# Nanobody substitutions against a Wickerhamomyces cytochrome b5 heme-binding domain-containing protein

The target is a cytochrome b5 heme-binding domain-containing protein from Wickerhamomyces.

Target sequence: MTEQETSHTTTDSSSNSNSKFTPKIPVKLNPPDFTTKFSKTELLQYNGKSPEVDYKRYIAIKNHIFDVTSNEQMYGDGKSYSVFCGYDCSRALGLSSLKKQDIVDKCGQFDDYTERQWKVLNDWYLFFEKRYNIVGVLQDDTK

Starting nanobody, numbered sequentially rather than by an antibody scheme: DVQLVESGGGLVQPGGSLRLSCAASESPPDDALMAWYRQGPGEQRELVAVIQGYRLTLYADSVKGRFTISRDNAKNMVYLLMSNLRPEDTAVYYCNRDDKPPWGQGTQVTVSS

Backbone model:
């Protein structure tokens, strides 16, 4: 009689929720703004290079706009995350990609996402939600 | 300050593999950005891969699908597994925390037939 010898389909360790992306130094966050609306075209201005928006740096993840302006160490020119500023980064984050095509050319496309890639994207969203103010929502240009 | 020591570089033929290691003197915070950069001869230092937290990863286009960054917080180690190496991967590889100094001494990777 075989005991419960099943294939090792153990769940991945990503289900550790008690320390999932919680910053060590508490971050003071404003209440999220779910009412101010940005088009993708408007979002492009928030790339850290536009005086018209006071050089602010915004990124969109899952249709929420995060203000990352204060984190020049990560998002400043030439830094690891600078390529995301001004864009909807959902596709690139789910694919674990710094490839320009996944940030600019194919943004908003998820046809090739697997269930794992949706989980990766959701984990990135949780990471950002705990660190950056949400200053609006992304909407299509038809509104 | 955290001290970072890279190792595991060497001479390898095209198509070969190497695993680079980065030993940190202190356990980095779970939310720290750990990254590998590289600098080829006469080149600026360029980003190769990042790991944010314990498993949020991003890769430069030039290495995506060939390189894997990973992190073992219990051992204070960050790894870069490099496969299918090409001559253009020849560089000094640097480990970094939070995109800021101090930089480690680096480890040389040379891909040549």
């Amino acid at each position: 009689m075989t005991e419960q010898e099943t294939s090792h389909t153990t769940t991945d360790s990503s289900s550790n929720s008690n320390s999932k992306f919680t910053p060590k130094i508490p971050v003071k966050l404003n209440p999220p703004d779910f009412t101010t609306k940005f088009s993708k075209t408007e979002l492009l201005q928030y790339n850290g290079k536009s005086p018209e928006v006071d050089y602010k740096r915004y990124i969109a993840i899952k249709n929420h706009i995060f203000d990352v302006t204060s984190n020049e160490q990560m998002y400043g020119d030439g830094k690891s995350y600078s390529v995301f500023c001004g864009y909807d980064c959902s596709r690139a984050l789910g694919l674990s990609s710094l490839k320009k095509q996944d940030i600019v050319d194919k943004c908003g496309q998820f046809d090739d996402y697997t269930e794992r890639q949706w989980k990766v994207l959701n984990d990135w969203y949780l990471f950002f939600e705990k660190r950056y103010n949400i200053v609006g929502v992304l909407q299509d240009d038809t509104k | 300050d955290v001290q970072l020591v890279e190792s595991g570089g060497g001479l390898v033929q095209p198509g070969g593999s190497l695993r680079l290691s980065c030993a940190a003197s202190e356990s980095p915070p779970d939310d720290a950005l750990m990254a590998w950069y590289r600098q080829g001869p006469g080149e600026q230092r360029e980003l190769v891969a990042v790991i944010q937290g314990y498993r949020l990863t991003l890769y430069a286009d030039s290495v995506k699908g060939r390189f894997t960054i990973s992190r073992d917080n219990a051992k204070n180690m960050v790894y870069l597994l490099m496969s299918n190496l090409r001559p253009e991967d020849t560089a000094v590889y640097y480990c970094n925390r939070d995109d800021k100094p101090p930089w480690g001494q680096g480890t040389q990777v040379t891909v040549s037939s």

All structures and outcomes here are computed predictions, and none is a laboratory measurement.

## Round 1: D99N

Asp99, in the binder's CDR3, packs against target Ser80 and hydrogen bonds to its side chain and backbone. D99N is predicted to leave the stability of the complex about the same, so the starting design remains the template. Asn99 only grazes target Gln73, Lys79 and Ser80, suggesting that the aspartate's bonds contribute little in this setting.

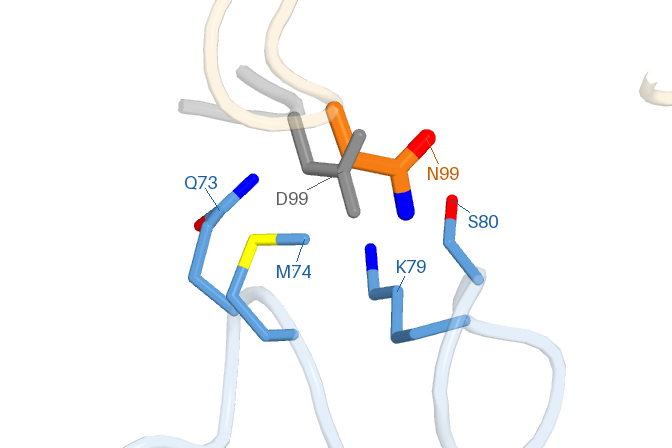
D99N near target Gln73, Lys79 and Ser80, with the old side chain gray, the new one orange and target residues blue. Here and below, any dashes link polar atoms that lie close in one sampled model; the text follows the consensus of the predictions, so the two can differ.

## Round 2: D31F, Y54K and D98F

Binder Asp31 (CDR1) forms a salt bridge with target Arg131, Tyr54 (CDR2) has no steady contact, and Asp98 (CDR3) lies against target Gln73. Together, the substitutions are predicted to destabilize the complex greatly and are dropped. No reliable binding pose emerges. Losing the salt bridge may contribute, but the three effects cannot be separated.

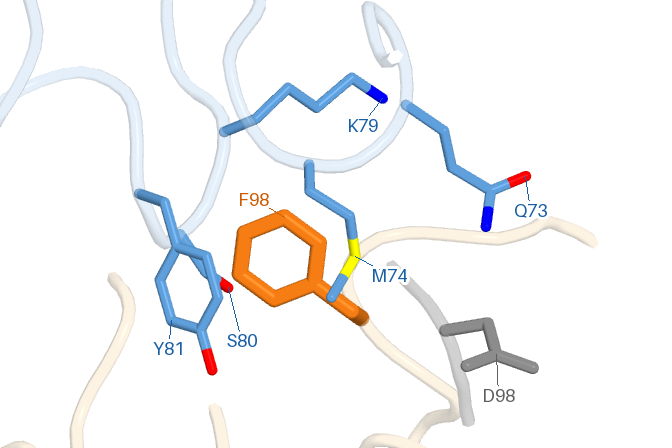
D98F, overlaid on the template's pose, near target Gln73, Met74 and Tyr81.

## Round 3: L56D

Leu56 in CDR2 nestles among target Phe21, Asp123, Trp124 and Phe127. A large destabilization is predicted for L56D, and leucine stays. The variant cannot be placed with confidence. Aspartate probably suits this site poorly because it replaces hydrophobic packing with a negative charge among aromatic rings and beside the target's Asp123.

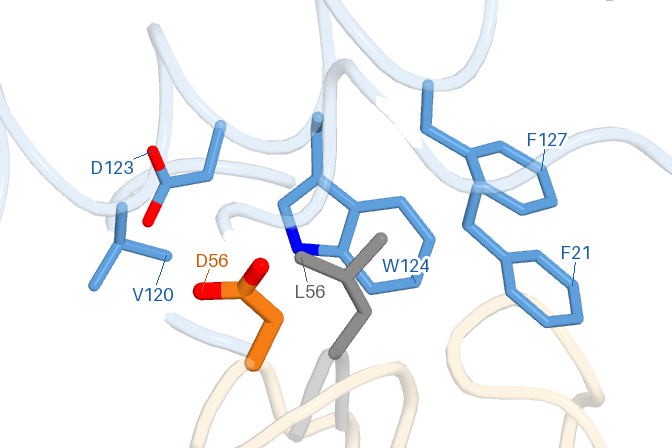
L56D with target Phe21, Asp123, Trp124 and Phe127.

## Round 4: Y59P

The backbone of Tyr59 in CDR2 hydrogen bonds to the backbone of target Ser96 and Leu98. Y59P is predicted to destabilize the complex severely and is not kept. Its binding pose is uncertain. Proline lacks an amide hydrogen and restricts the chain's shape, so it probably disrupts this pairing.

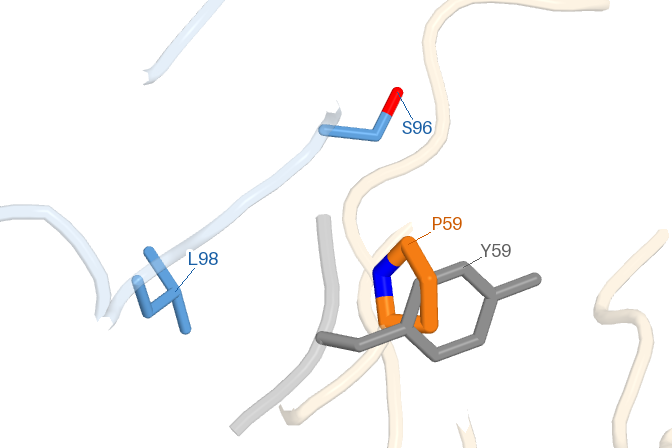
Y59P beside target Ser96 and Leu98.

## Round 5: P29I

Pro29 in CDR1 makes no consistent contact with the target. Predicted stability is essentially unchanged by P29I, and the template keeps proline. Ile29 also stays clear of the target, which likely explains the indifference.

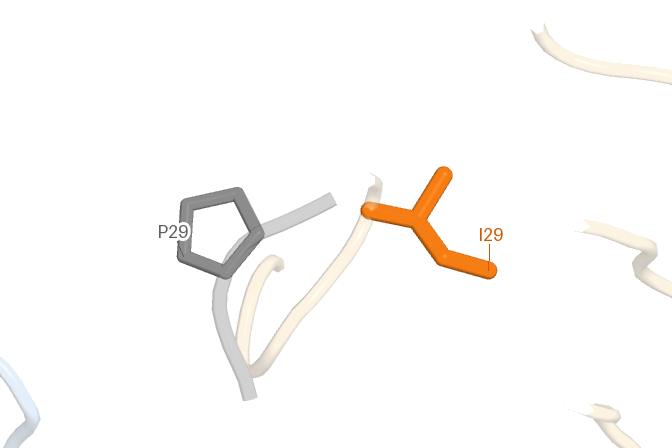
P29I, with the old binder overlaid on the new pose and no target residue close enough to draw.

## Round 6: R55Y, T57L and P101E

In CDR2, Arg55 forms a salt bridge with target Asp123 but lies near the like charge of target Lys20, while Thr57 bonds through its backbone to target Ser96. Pro101 in CDR3 has no steady contact. This combination is predicted to stabilize the complex and becomes the template.

Tyr55 gives up the salt bridge and packs against Lys20, Leu57 keeps the backbone bond, and Glu101 remains out of contact. Replacing charge repulsion with a ring against the lysine is a plausible benefit, although no substitution is tested alone.

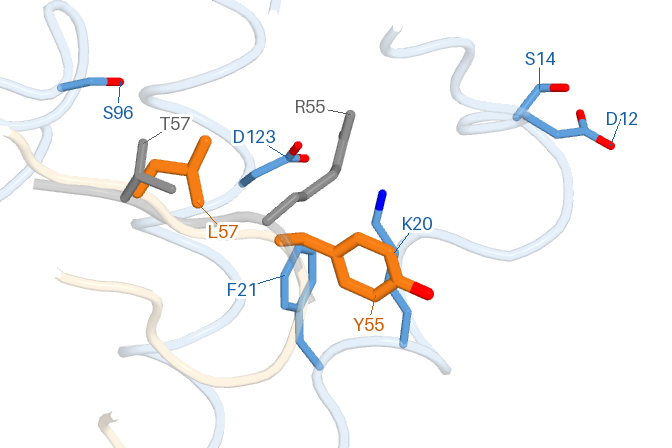
R55Y and T57L with target Lys20, Phe21, Ser96 and Asp123.

## Round 7: L58F

Leu58 in CDR2 is surrounded by target Tyr81, Phe84, Ser96, Leu98 and Trp124. With L58F, the complex is predicted to be strongly destabilized, so the template is unchanged. No dependable pose is found. Phenylalanine is also hydrophobic, but its larger, rigid ring may not fit this pocket.

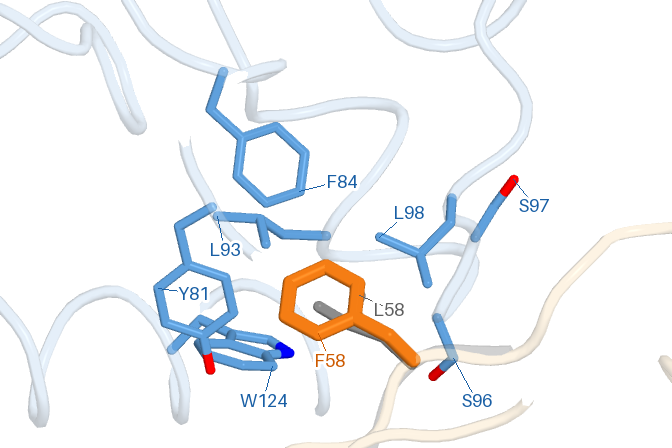
L58F, overlaid on the template's pose, among target Tyr81, Phe84, Leu98 and Trp124.

## Round 8: Q52W, D99I and K100H

Gln52 in CDR2 hydrogen bonds to target Tyr81 and packs against Trp124 and Phe127. In CDR3, Asp99 bonds to target Lys79 and Ser80, and Lys100 touches target Gln73. The set is predicted to destabilize the complex sharply and is discarded. The pose is unresolved. Crowding by tryptophan or the loss of polar side chains could be responsible, but neither is isolated.

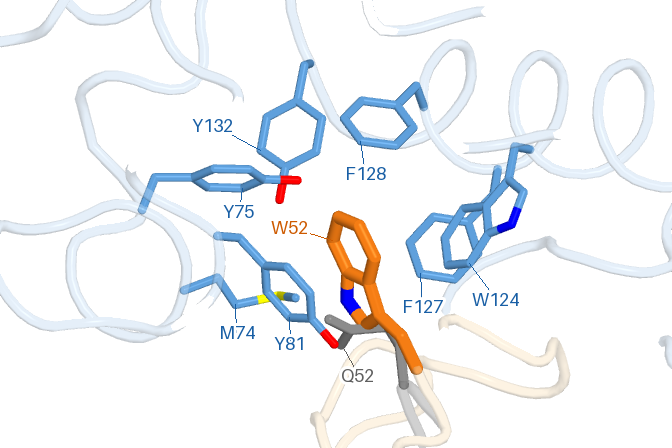
Q52W with target Tyr81, Trp124 and Phe127.

## Round 9: L33I, L58Y and K100Y

Binder Leu33 (CDR1) rests on target Met74 and Tyr81, Leu58 fills the pocket by target Phe84 and Trp124, and Lys100 contacts target Gln73. The prediction is a far less stable complex, and none of the three is retained. There is no trustworthy pose to inspect. A ring at binder position 58 may again be too bulky, though the other substitutions could contribute.

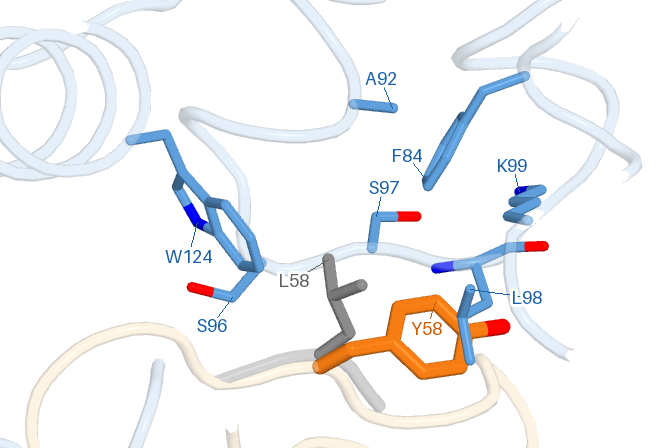
L58Y, overlaid on the template's pose, near target Phe84, Leu98 and Trp124.

## Round 10: Y59H

Binder Tyr59 still pairs, backbone to backbone, with target Ser96 and Leu98. Y59H is predicted to destabilize the complex substantially, so tyrosine remains. His59 keeps the Ser96 bond but loses the one to Leu98, while binder Leu58 gains contact with target Ser97. The tyrosine side chain may help position the backbone, although the contacts do not fully explain so large an effect.

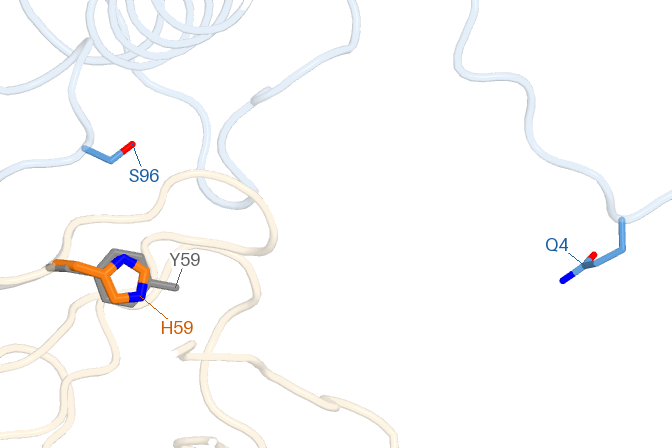
Y59H with target Gln4 and Ser96.

## Round 11: Q52L, L56S and D98I

Binder Gln52 bonds to target Tyr81 and, like binder Leu56, packs on target Trp124 and Phe127. Leu56 also touches target Phe21 and Asp123, and binder Asp98 now rests on target Met74. These substitutions are predicted to destabilize the complex heavily and are not carried forward.

The pose shifts. Leu52 contacts Phe21, Trp124 and Phe127 but loses the Tyr81 bond. Ser56 leaves the rings, touching target Val120 and bonding to Asp123, and Ile98 only brushes Met74 and Tyr81. Binder Asp31 gains contacts with target Phe21, Thr22 and Pro23, while binder Leu33, Tyr37 and Tyr55 lose theirs with target Tyr81, Ser80 and Lys20, respectively. The new contacts apparently cannot offset the losses, but no single substitution can be blamed.

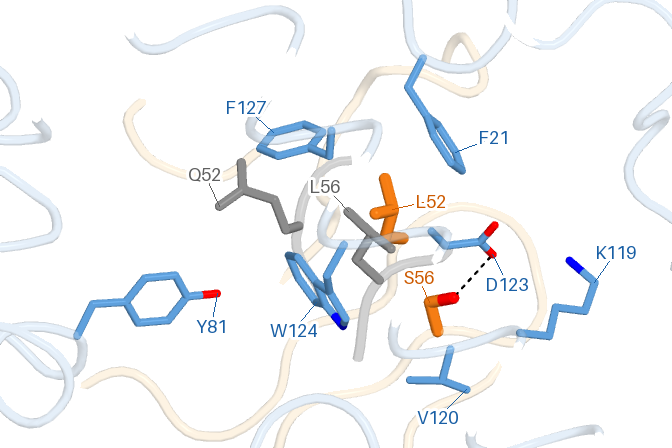
L56S and Q52L with target Phe21, Tyr81, Val120, Asp123, Trp124 and Phe127.

## Round 12: Y59P

Y59P is now made in the round 6 template, where Tyr59 has the same backbone bonds to target Ser96 and Leu98. A large destabilization is again predicted, and the template stands. The pose is once more uncertain, consistent with proline interrupting the backbone pairing in either background.

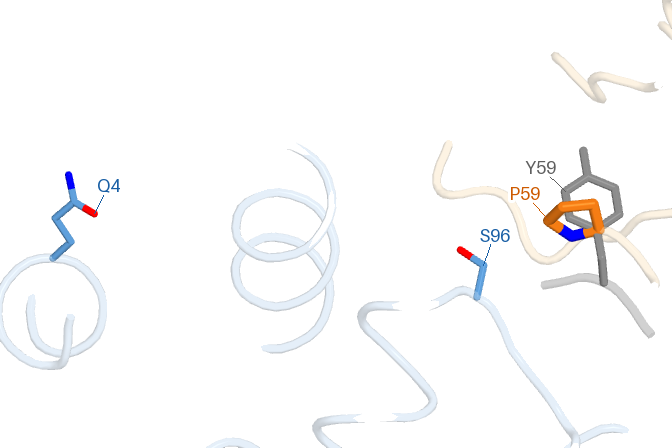
Y59P with target Gln4 and Ser96.

## Round 13: V50I

Val50 in CDR2 only just reaches target Tyr81. V50I is predicted to stabilize the complex and joins the template. Ile50 packs against Tyr81, suggesting that one extra carbon closes a small gap while preserving valine's branched, hydrophobic character.

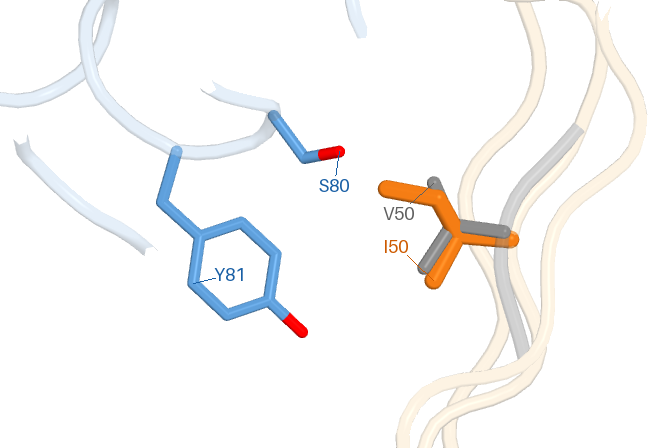
V50I beside target Ser80 and Tyr81.

## Round 14: D99N

In the current template, binder Asp99 bonds through its backbone to target Gln73, packs on target Lys79 and Ser80, and bonds to both the side chain and backbone of Ser80. Here D99N is predicted to stabilize the complex, and it is adopted.

Asn99 keeps the Ser80 bonds and Lys79 contact and hydrogen bonds to the backbone of Gln73, although framework Tyr37 loses its bond to Ser80. An amide can donate hydrogen bonds, which may suit the target's backbone carbonyls. The same substitution is neutral in round 1, so its benefit appears to depend on the intervening changes.

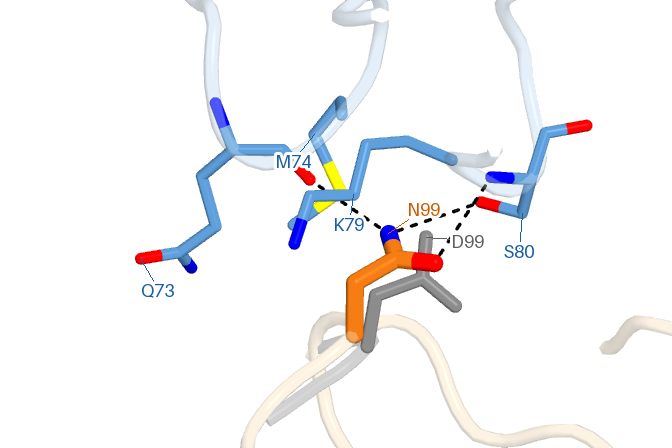
D99N with target Gln73, Met74, Lys79 and Ser80.

## Round 15: L58N

Binder Leu58 contacts target Tyr81, Phe84, Ser96, Ser97, Leu98 and Trp124. L58N is predicted to destabilize the complex drastically, and leucine is retained. No convincing pose results. Asparagine is close to leucine in size but polar, so this pocket probably needs hydrophobicity as well as fit.

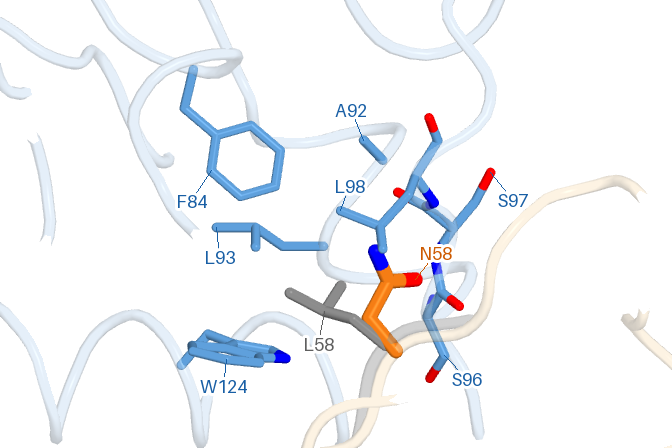
L58N, overlaid on the template's pose, among target Phe84, Leu93, Leu98 and Trp124.

## Final design

The best design is the round 14 template, carrying V50I, R55Y, T57L, D99N and P101E. Its interface is modelled with confidence, and its complex is predicted to be far more stable than the starting one.

Final sequence: DVQLVESGGGLVQPGGSLRLSCAASESPPDDALMAWYRQGPGEQRELVAIIQGYYLLLYADSVKGRFTISRDNAKNMVYLLMSNLRPEDTAVYYCNRDNKEPWGQGTQVTVSS

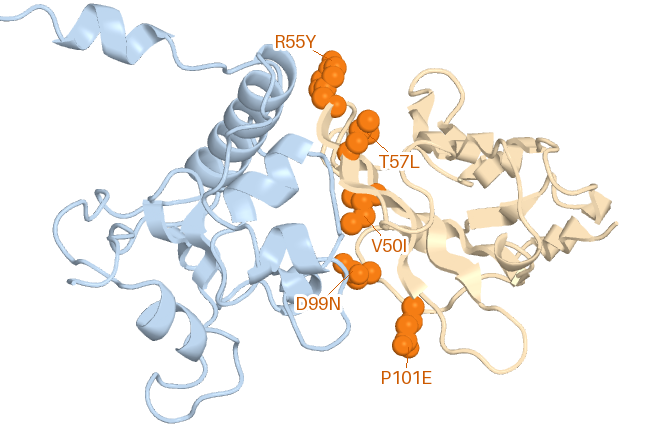
The final complex, with the target pale blue, the binder pale orange and side chains that differ from the start as orange spheres.

## What the predictions favor

CDR2 carries the core of the modelled interface. The predictions favor leucine at binder position 56, against target Phe21, Trp124 and Phe127, and at 58, in the pocket formed by target Tyr81, Phe84, Leu98 and Trp124. Binder Tyr59 maintains the backbone pairing with target Ser96 and Leu98, and Ile50 improves packing on target Tyr81.

Around this core, the predictions favor a neutral amide at binder position 99, given the other retained changes. Binder Tyr55 suits target Lys20, though it is tested only alongside Leu57 and Glu101. Binder Gln52 and Asp31 keep polar links to target Tyr81 and Arg131, respectively, but neither is varied alone.

The substitutions to avoid are an acidic residue at binder position 56, an aromatic or polar residue at 58, and proline or histidine at 59.